Designing a minibinder against a DUF1801 domain-containing protein

The target was a bacterial protein containing a DUF1801 domain. Its binding site was built largely from loops and neighboring helices, with nonpolar side chains and exposed backbone groups lying among charged residues.

Target sequence: MKQTVLMEKYPIYTIQINKQESLYADVDQIIGYFKEKIEADPVAAYIGEFDHYGHTETLGGEINPDINAAKIVIFCFGQKLPNPQIMAARPRSIGVADMGGHFTVSFLEAPMEAINATLQSWVKGLIRH

The starting binder, 65 residues long: NPEPDFDEVESAADEMYFLVVFLEENPDGDPEVRAAARAELRRLFARYGKYLTKRFRRRALAVLA

Here is the predicted structure of the unmutated complex.
Amino acid sequence: MKQTVLMEKYPIYTIQINKQESLYADVDQIIGYFKEKIEADPVAAYIGEFDHYGHTETLGGEINPDINAAKIVIFCFGQKLPNPQIMAARPRSIGVADMGGHFTVSFLEAPMEAINATLQSWVKGLIRH
Amino acid sequence: NPEPDFDEVESAADEMYFLVVFLEENPDGDPEVRAAARAELRRLFARYGKYLTKRFRRRALAVLA
């Protein structure tokens, strides 16, 4: 599996996971997996999920025809709200899209390396040995 | 010095991110405002810089140069 930084101005972590290599069958199972990892993490807190596919359909918006499903898990790290400006960077999210033959999983790079390491470890847990 | 807790590091890392972006986007900005931003960034970087990603640490060092 290969992870790359795709946008130099807005660095993201993204990976394509072939469905044959995935421990989970669909977007809902993957979102449930992330919820469990978030809830088990000592410094993370689950907030909710967002069905972006369903949202865009309701608006009558255009959806890339290769996308079959798309959901976002929403969460925070830490327990403090130190100042109001921090809300521009919180909450965090992981996006999961069903692309037919594979899932695409993506999240924004955090400036704190330990956050990126945790998220990459969670994503690796989607993949069979 | 005891190791800072997760919340302390996360807050500092996010604050440094906003300072770096401000300095990068306002190279010809008010000198006093820029000097204050650089001073705060330097203070935070001294204690918390080791917790940043390599890419972001290079950006922080570039605006402090």
């Amino acid at each position: 599996m290969k992870q790359t930084v795709l946008m130099e101005k807005y660095p993201i972590y993204t990976i394509q996971i072939n469905k044959q290599e995935s421990l989970y069958a669909d977007v809902d199972q993957i979102i449930g997996y992330f919820k469990e990892k978030i809830e088990a993490d000592p410094v993370a807190a689950y907030i909710g999920e967002f069905d972006h596919y369903g949202h865009t359909e309701t608006l009558g918006g255009e959806i890339n025809p290769d996308i079959n499903a798309a959901k976002i898990v929403i969460f925070c790290f830490g327990q403090k709200l130190p100042n109001p400006q921090i809300m521009a960077a919180r909450p965090r999210s992981i996006g999961v899209a069903d692309m037919g033959g594979h899932f695409t999983v993506s999240f924004l790079e955090a400036p704190m390396e330990a956050i990126n390491a945790t998220l990459q470890s969670w994503v690796k847990g989607l993949i069979r040995h | 010095n005891p190791e800072p807790d997760f919340d302390e590091v996360e807050s500092a890392a996010d604050e440094m991110y906003f300072l770096v972006v401000f300095l990068e986007e306002n190279p010809d900005g008010d000198p006093e405002v820029r000097a204050a931003a650089r001073a705060e960034l330097r203070r935070l970087f001294a204690r918390y810089g080791k917790y940043l990603t390599k890419r972001f640490r290079r950006r922080a060092l570039a605006v402090l140069a």

All structures and binding outcomes described here were predicted from computed models of the complex, and none was measured.

The binder's first helix supplied most of the starting interface, lying across target residues F77, I86, R90, P111 and M112. Binder residues 51 to 56, running from the second helix through a loop into the third, met the target between E109 and E113. Each design was made from the best one so far, called the incumbent, and was compared with it.

The first design carried F6Q, in the first helix, where the phenylalanine had nestled against target V43, F77, G78, M112 and I115. Against the target, this variant was predicted to perform worse than the incumbent. No reliable bound arrangement emerged, but a polar amide was probably a poor substitute for an aromatic ring in such greasy surroundings.

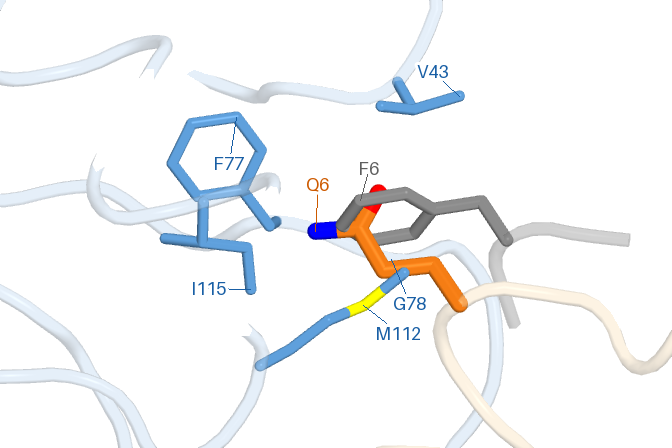
F6Q, with the old side chain in gray, the new one in orange, and target V43, F77, G78, M112 and I115 in blue. Here and below, any dashes link polar atoms that lie close in one sampled model; a bond that most other predictions lack is treated as absent in the text.

D14E lengthened a first-helix acid that had touched target I86 and formed salt bridges with R90 and R92. Bearing this mutation, the binder was expected to bind with about the same strength. Glutamate kept the same partners, suggesting that the site tolerated the extra reach, and D14 stayed.

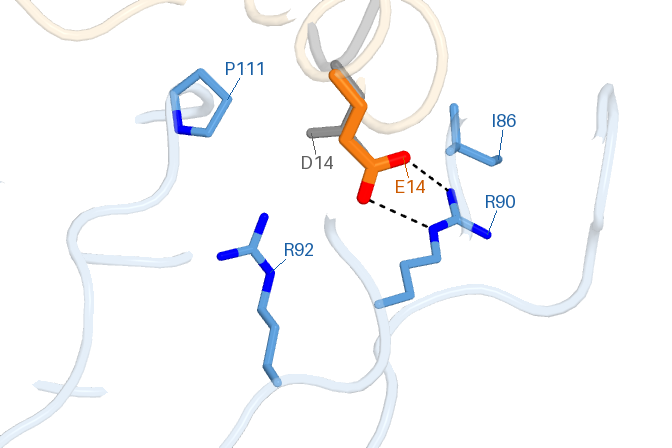
D14E beside target I86, R90, R92 and P111.

Y51L changed a second-helix residue whose backbone had hydrogen-bonded to that of target E113. When it was modeled, the complex was destabilized. The binder's placement became uncertain, and since leucine offers the same backbone groups, the original contact did not explain the loss.

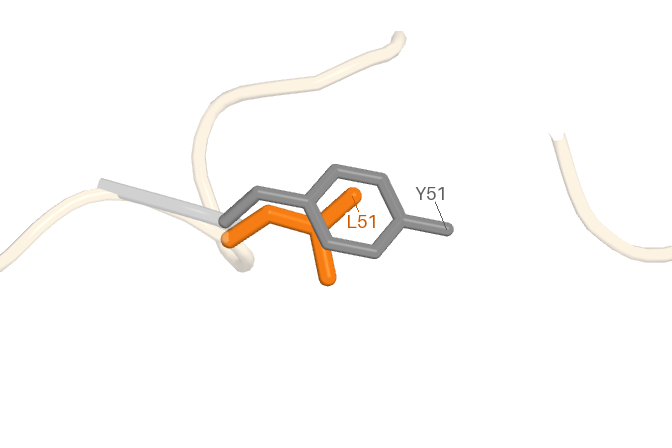
Y51L, with no target residue near enough to be drawn.

E10G+F18M altered the first helix twice. E10 had lain against target F77 and I115 and paired with R90, while F18 had touched target I86 and A88. The variant showed reduced predicted binding and gave no dependable structure. Glycine may have loosened the helix, or methionine may have fitted less well than the ring, but the effects could not be separated.

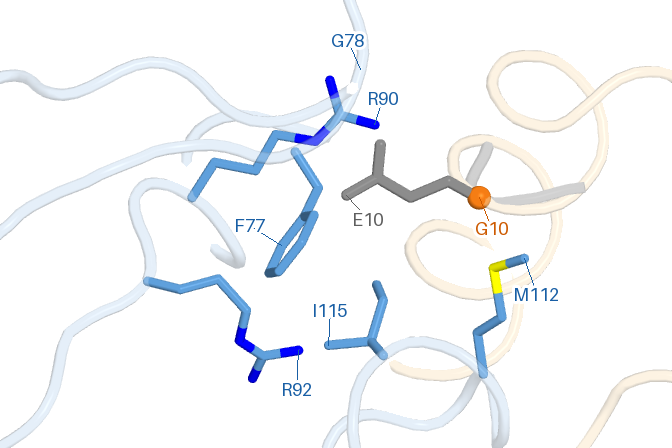
E10G among target residues including F77, R90 and I115.

F56Y added a hydroxyl to a third-helix ring that had rested on target P111. Computed binding afterward was on par with that of the incumbent. Tyrosine kept the proline contact and also reached target E109, apparently to little benefit, so it was not adopted.

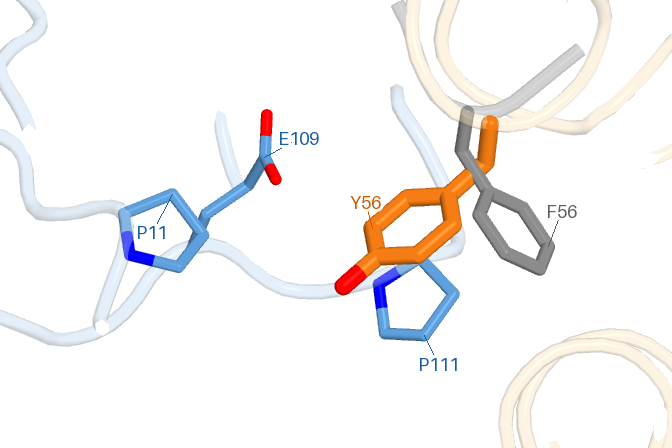
F56Y near target P11, E109 and P111.

E10K+A13I reversed the charge facing target R90 and enlarged a first-helix alanine that had sat against target P111 and M112. Following these mutations, the binder was expected to bind about as tightly as the incumbent. K10 lay along target F77, M112 and I115, close to the like charge of R90, and I13 kept the alanine's partners. Contacts shifted elsewhere: binder F18 gained target Q85, for example, while binder D14 lost its salt bridge to R92. Gains and losses may have canceled, and neither mutation was kept.

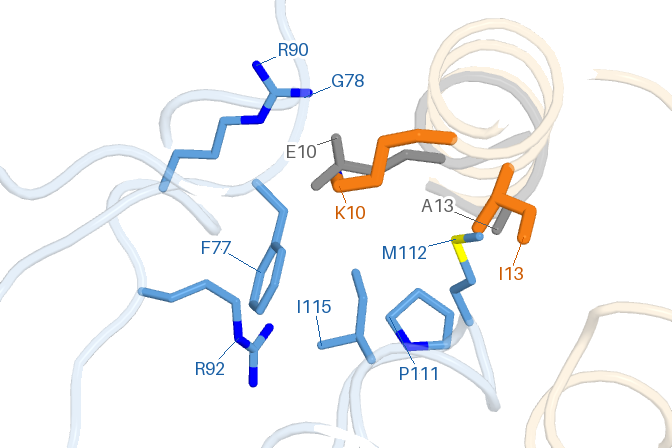
E10K+A13I with target residues including F77, R90, P111 and M112.

F6S put a small polar residue in place of the ring lodged among target V43, F77, M112 and I115. This variant performed worse than the incumbent in the predictions and could not be placed with confidence. Like glutamine before it, serine probably failed to cover the nonpolar patch.

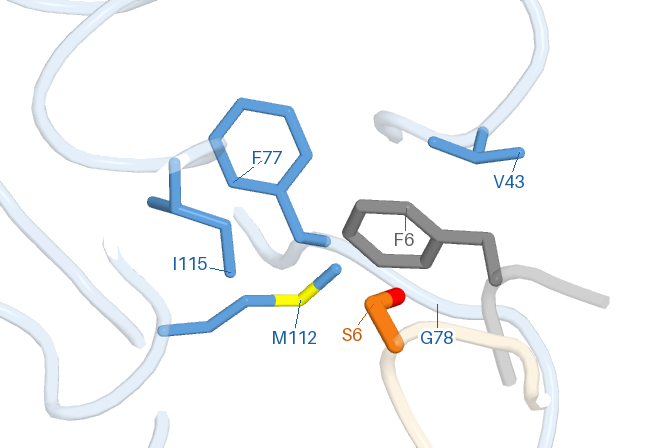
F6S facing target V43, F77, G78, M112 and I115.

E10R replaced the glutamate that had contacted target F77, I115 and R90. With this mutation, the binder was predicted to bind less strongly, and its bound geometry was unresolved. A bulky positive group beside R90 was a plausible cause, although the tolerance of lysine alongside A13I argued against charge alone.

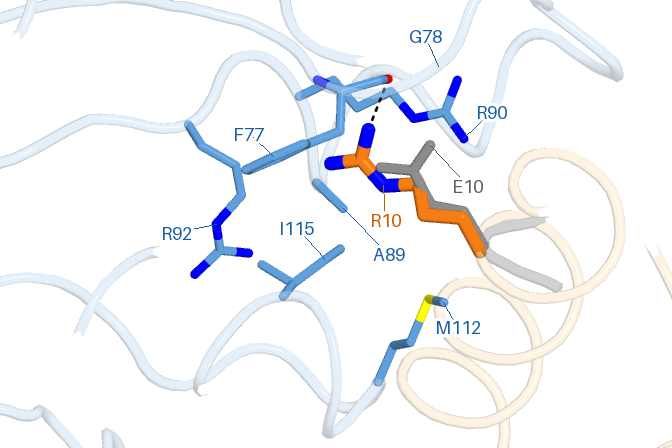
E10R near target residues including F77, R90 and R92.

T53N changed the binder's loop, where threonine had touched target E113 and made a backbone hydrogen bond with P111. The modeled complex was stabilized. Asparagine preserved both contacts, reached target E109, and added hydrogen bonds to the backbone of A110 and P111. Its amide, which can both donate and accept hydrogen bonds, seemed well matched to this exposed loop. This design became the incumbent.

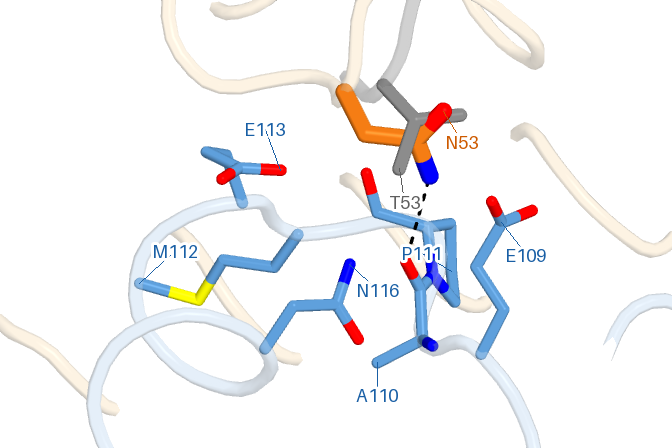
T53N beside target E109, A110, P111, M112, E113 and N116.

Y17D exchanged a first-helix tyrosine lying on target P111 for a short acid. The variant showed essentially unchanged predicted binding. Aspartate still touched the proline, so the large ring appeared dispensable, but the incumbent stood.

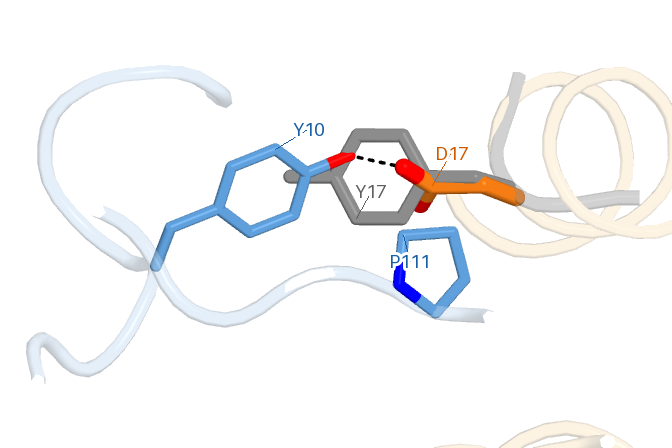
Y17D with target Y10 and P111.

L52Y enlarged a binder loop residue that had also leaned on target P111. Predicted binding after this mutation was far worse than that of the incumbent. There was no trustworthy complex to inspect, though the larger ring may have distorted the loop that positioned neighboring N53.

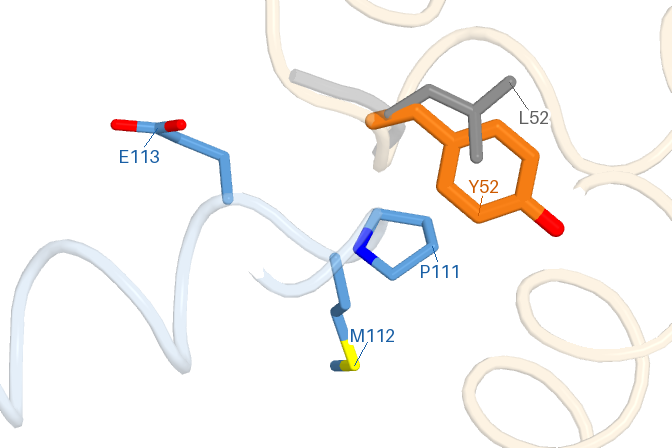
L52Y near target P111, M112 and E113.

S11N changed a first-helix serine that had touched target P82. Following this mutation, the binder was expected to bind more tightly. Asparagine stayed against P82 and gained a hydrogen bond to target R90, probably because its longer side chain could bring an oxygen within reach of the arginine. S11N joined T53N in the incumbent.

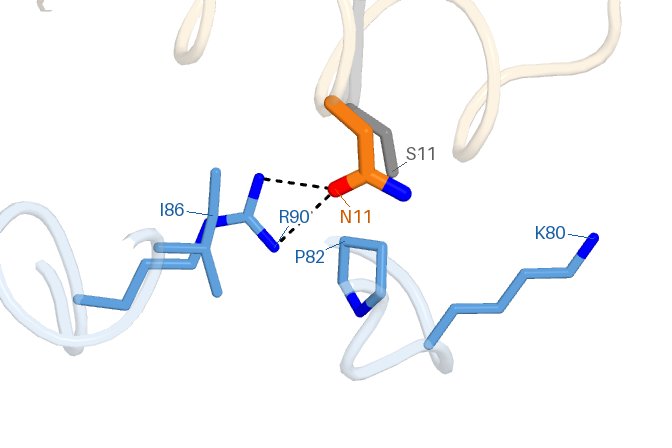
S11N among target K80, P82, I86 and R90.

A13Q+R55S replaced the alanine against target P111 and M112, along with a third-helix arginine that had contacted target Q3 and P11 and formed a salt bridge with E109. The variant was predicted to perform far worse than the incumbent, and no convincing bound arrangement was found. Crowding at binder position 13, loss of the salt bridge, or both could have been responsible.

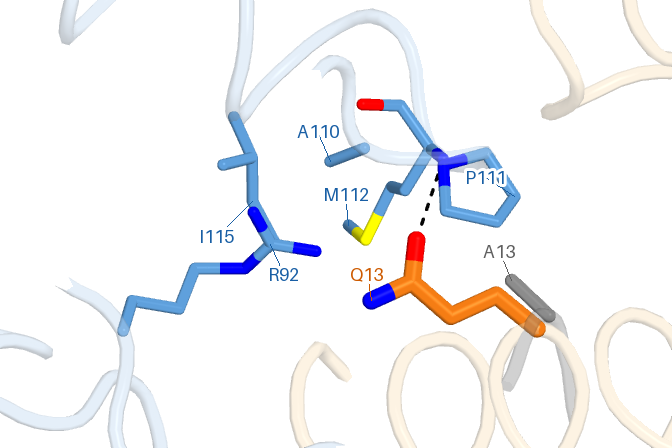
A13Q beside target R92, A110, P111, M112 and I115.

F56L swapped the third-helix ring on target P111 for a branched aliphatic side chain. Bearing it, the binder was computed to bind more strongly. Leucine retained P111, while binder F18 lost contact with target Q85 and binder L52 with P111. These contacts did not explain the gain, though leucine may have fitted the proline more comfortably than either aromatic residue. F56L was carried forward.

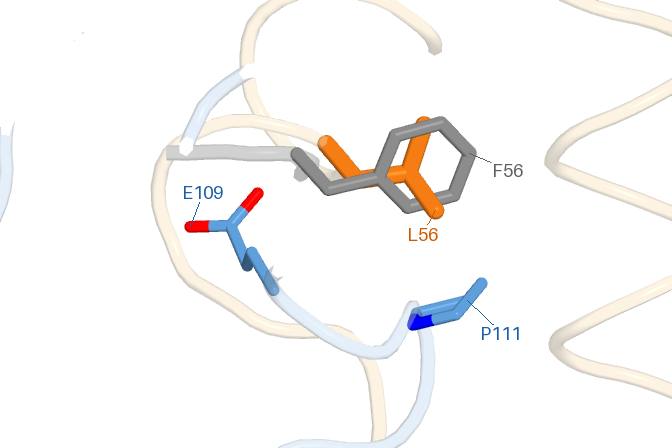
F56L with target E109 and P111.

E25Y replaced a glutamate farther along the first helix that had formed a salt bridge with target K9. When it was modeled, the stability of the complex was largely unaffected. Tyrosine lay against the same lysine, perhaps trading an ion pair for packing of similar worth, and E25 remained.

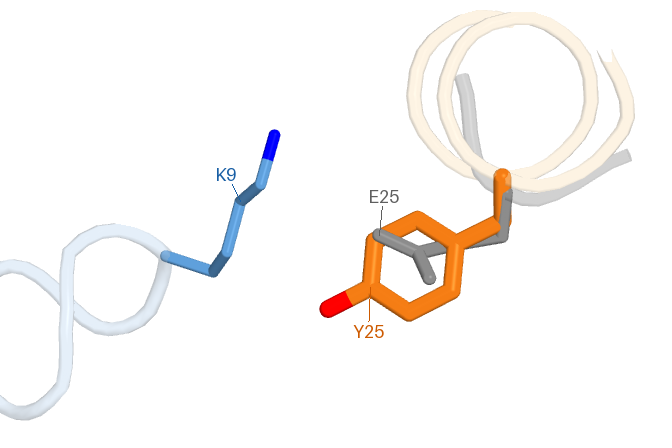
E25Y next to target K9.

E10Q+Y17D neutralized the glutamate that had touched target F77 and I115 and paired with R90, and again shortened the residue on target P111. The variant showed improved predicted binding. Q10 lay against F77, R90 and I115 and hydrogen-bonded to the backbone of F77, D17 kept P111, and binder F18 regained target Q85. Glutamine's ability to donate a hydrogen bond was a likely contributor, since Y17D alone had made little difference, but that test had used an earlier incumbent. Both mutations were carried forward.

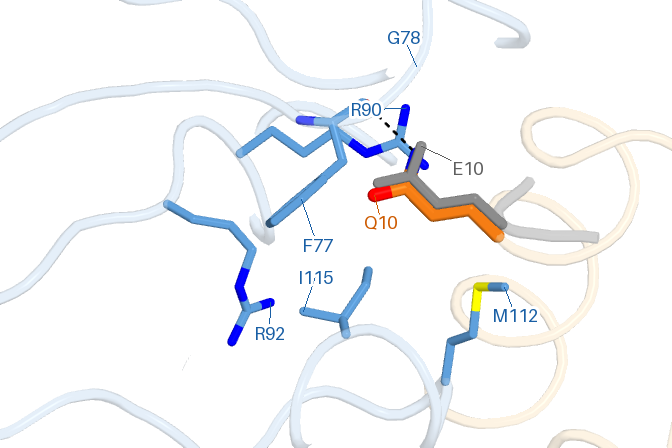
E10Q among target residues including F77, R90 and I115.

Q10S shortened the new glutamine, which had bonded to the target backbone at F77 and rested on F77, R90 and I115. Computed binding afterward was on par with that of the incumbent. Serine gave up those contacts for a hydrogen bond to R90, and binder N11 reached target I86, which may together have compensated. Q10 was retained.

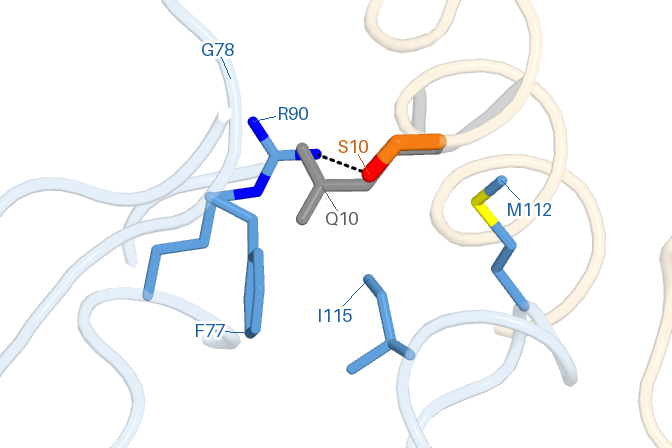
Q10S with target F77, G78, R90, M112 and I115.

A13V+R55L changed the alanine on target P111 and M112 and the arginine that had touched target P11 and paired with E109. Following these mutations, the binder was expected to bind less tightly. Both new residues kept the nonpolar contacts, and binder N53 settled against P111, but the salt bridge disappeared. That loss was a plausible cause, although valine's weaker preference for helices could also have mattered. The pair was set aside.

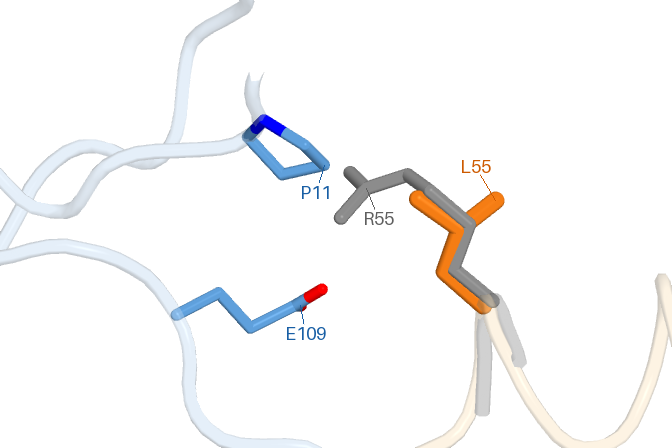
R55L beside target P11 and E109.

D14L put a nonpolar side chain where aspartate had touched target I86 and paired with R90. In the predictions, this variant performed worse than the incumbent. Leucine contacted target I86, A89 and P111 but could not form the salt bridge. Binder F18 also lost target A89, and binder N53 lost a hydrogen bond to E109. Given that glutamate had been tolerated, negative charge here seemed worth more than added packing.

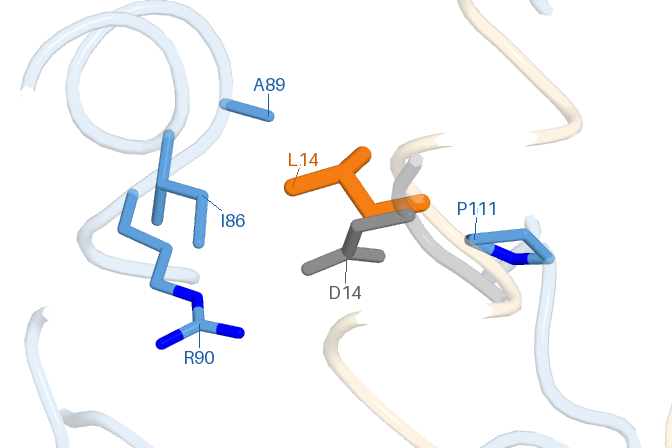
D14L among target I86, A89, R90 and P111.

The best design overall therefore carried E10Q+S11N+Y17D+T53N+F56L. It was predicted to bind far better than the starting binder, and its interface was modeled with confidence.

Final sequence: NPEPDFDEVQNAADEMDFLVVFLEENPDGDPEVRAAARAELRRLFARYGKYLNKRLRRRALAVLA

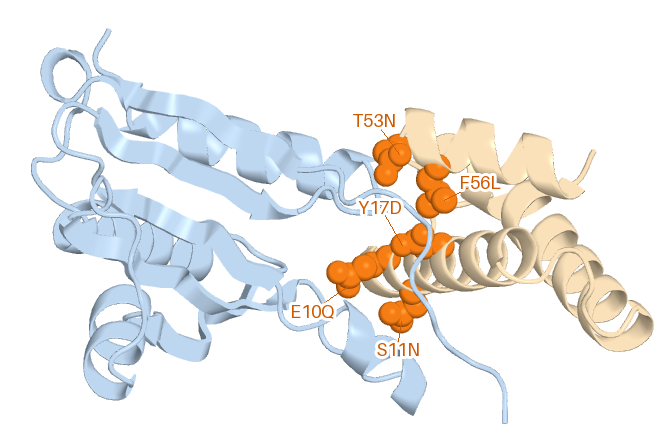
The whole final complex, with the target in pale blue, the binder in pale orange, and side chains that differ from the start as orange spheres.

Along the binder's first helix, the predictions favored a nonpolar anchor followed by a cluster of polar residues. Phenylalanine at position 6 covered the target patch of V43, F77, M112 and I115. Around target R90, the preferred binder residues were an acid at 14, asparagine at 11, and a neutral polar side chain, glutamine or serine, at 10. Binder A13 and F18 supplied nonpolar contacts, although neither was varied alone, and position 17 did not need a ring.

Facing the target stretch from E109 to E113, the predictions favored asparagine at binder position 53 to bond with the exposed backbone and leucine at 56 against P111, with Y51, L52 and probably the salt-bridging R55 left in place. They argued against polar replacements at 6, arginine at 10, leucine at 14 or 51, and especially tyrosine at 52 and the combination A13Q+R55S.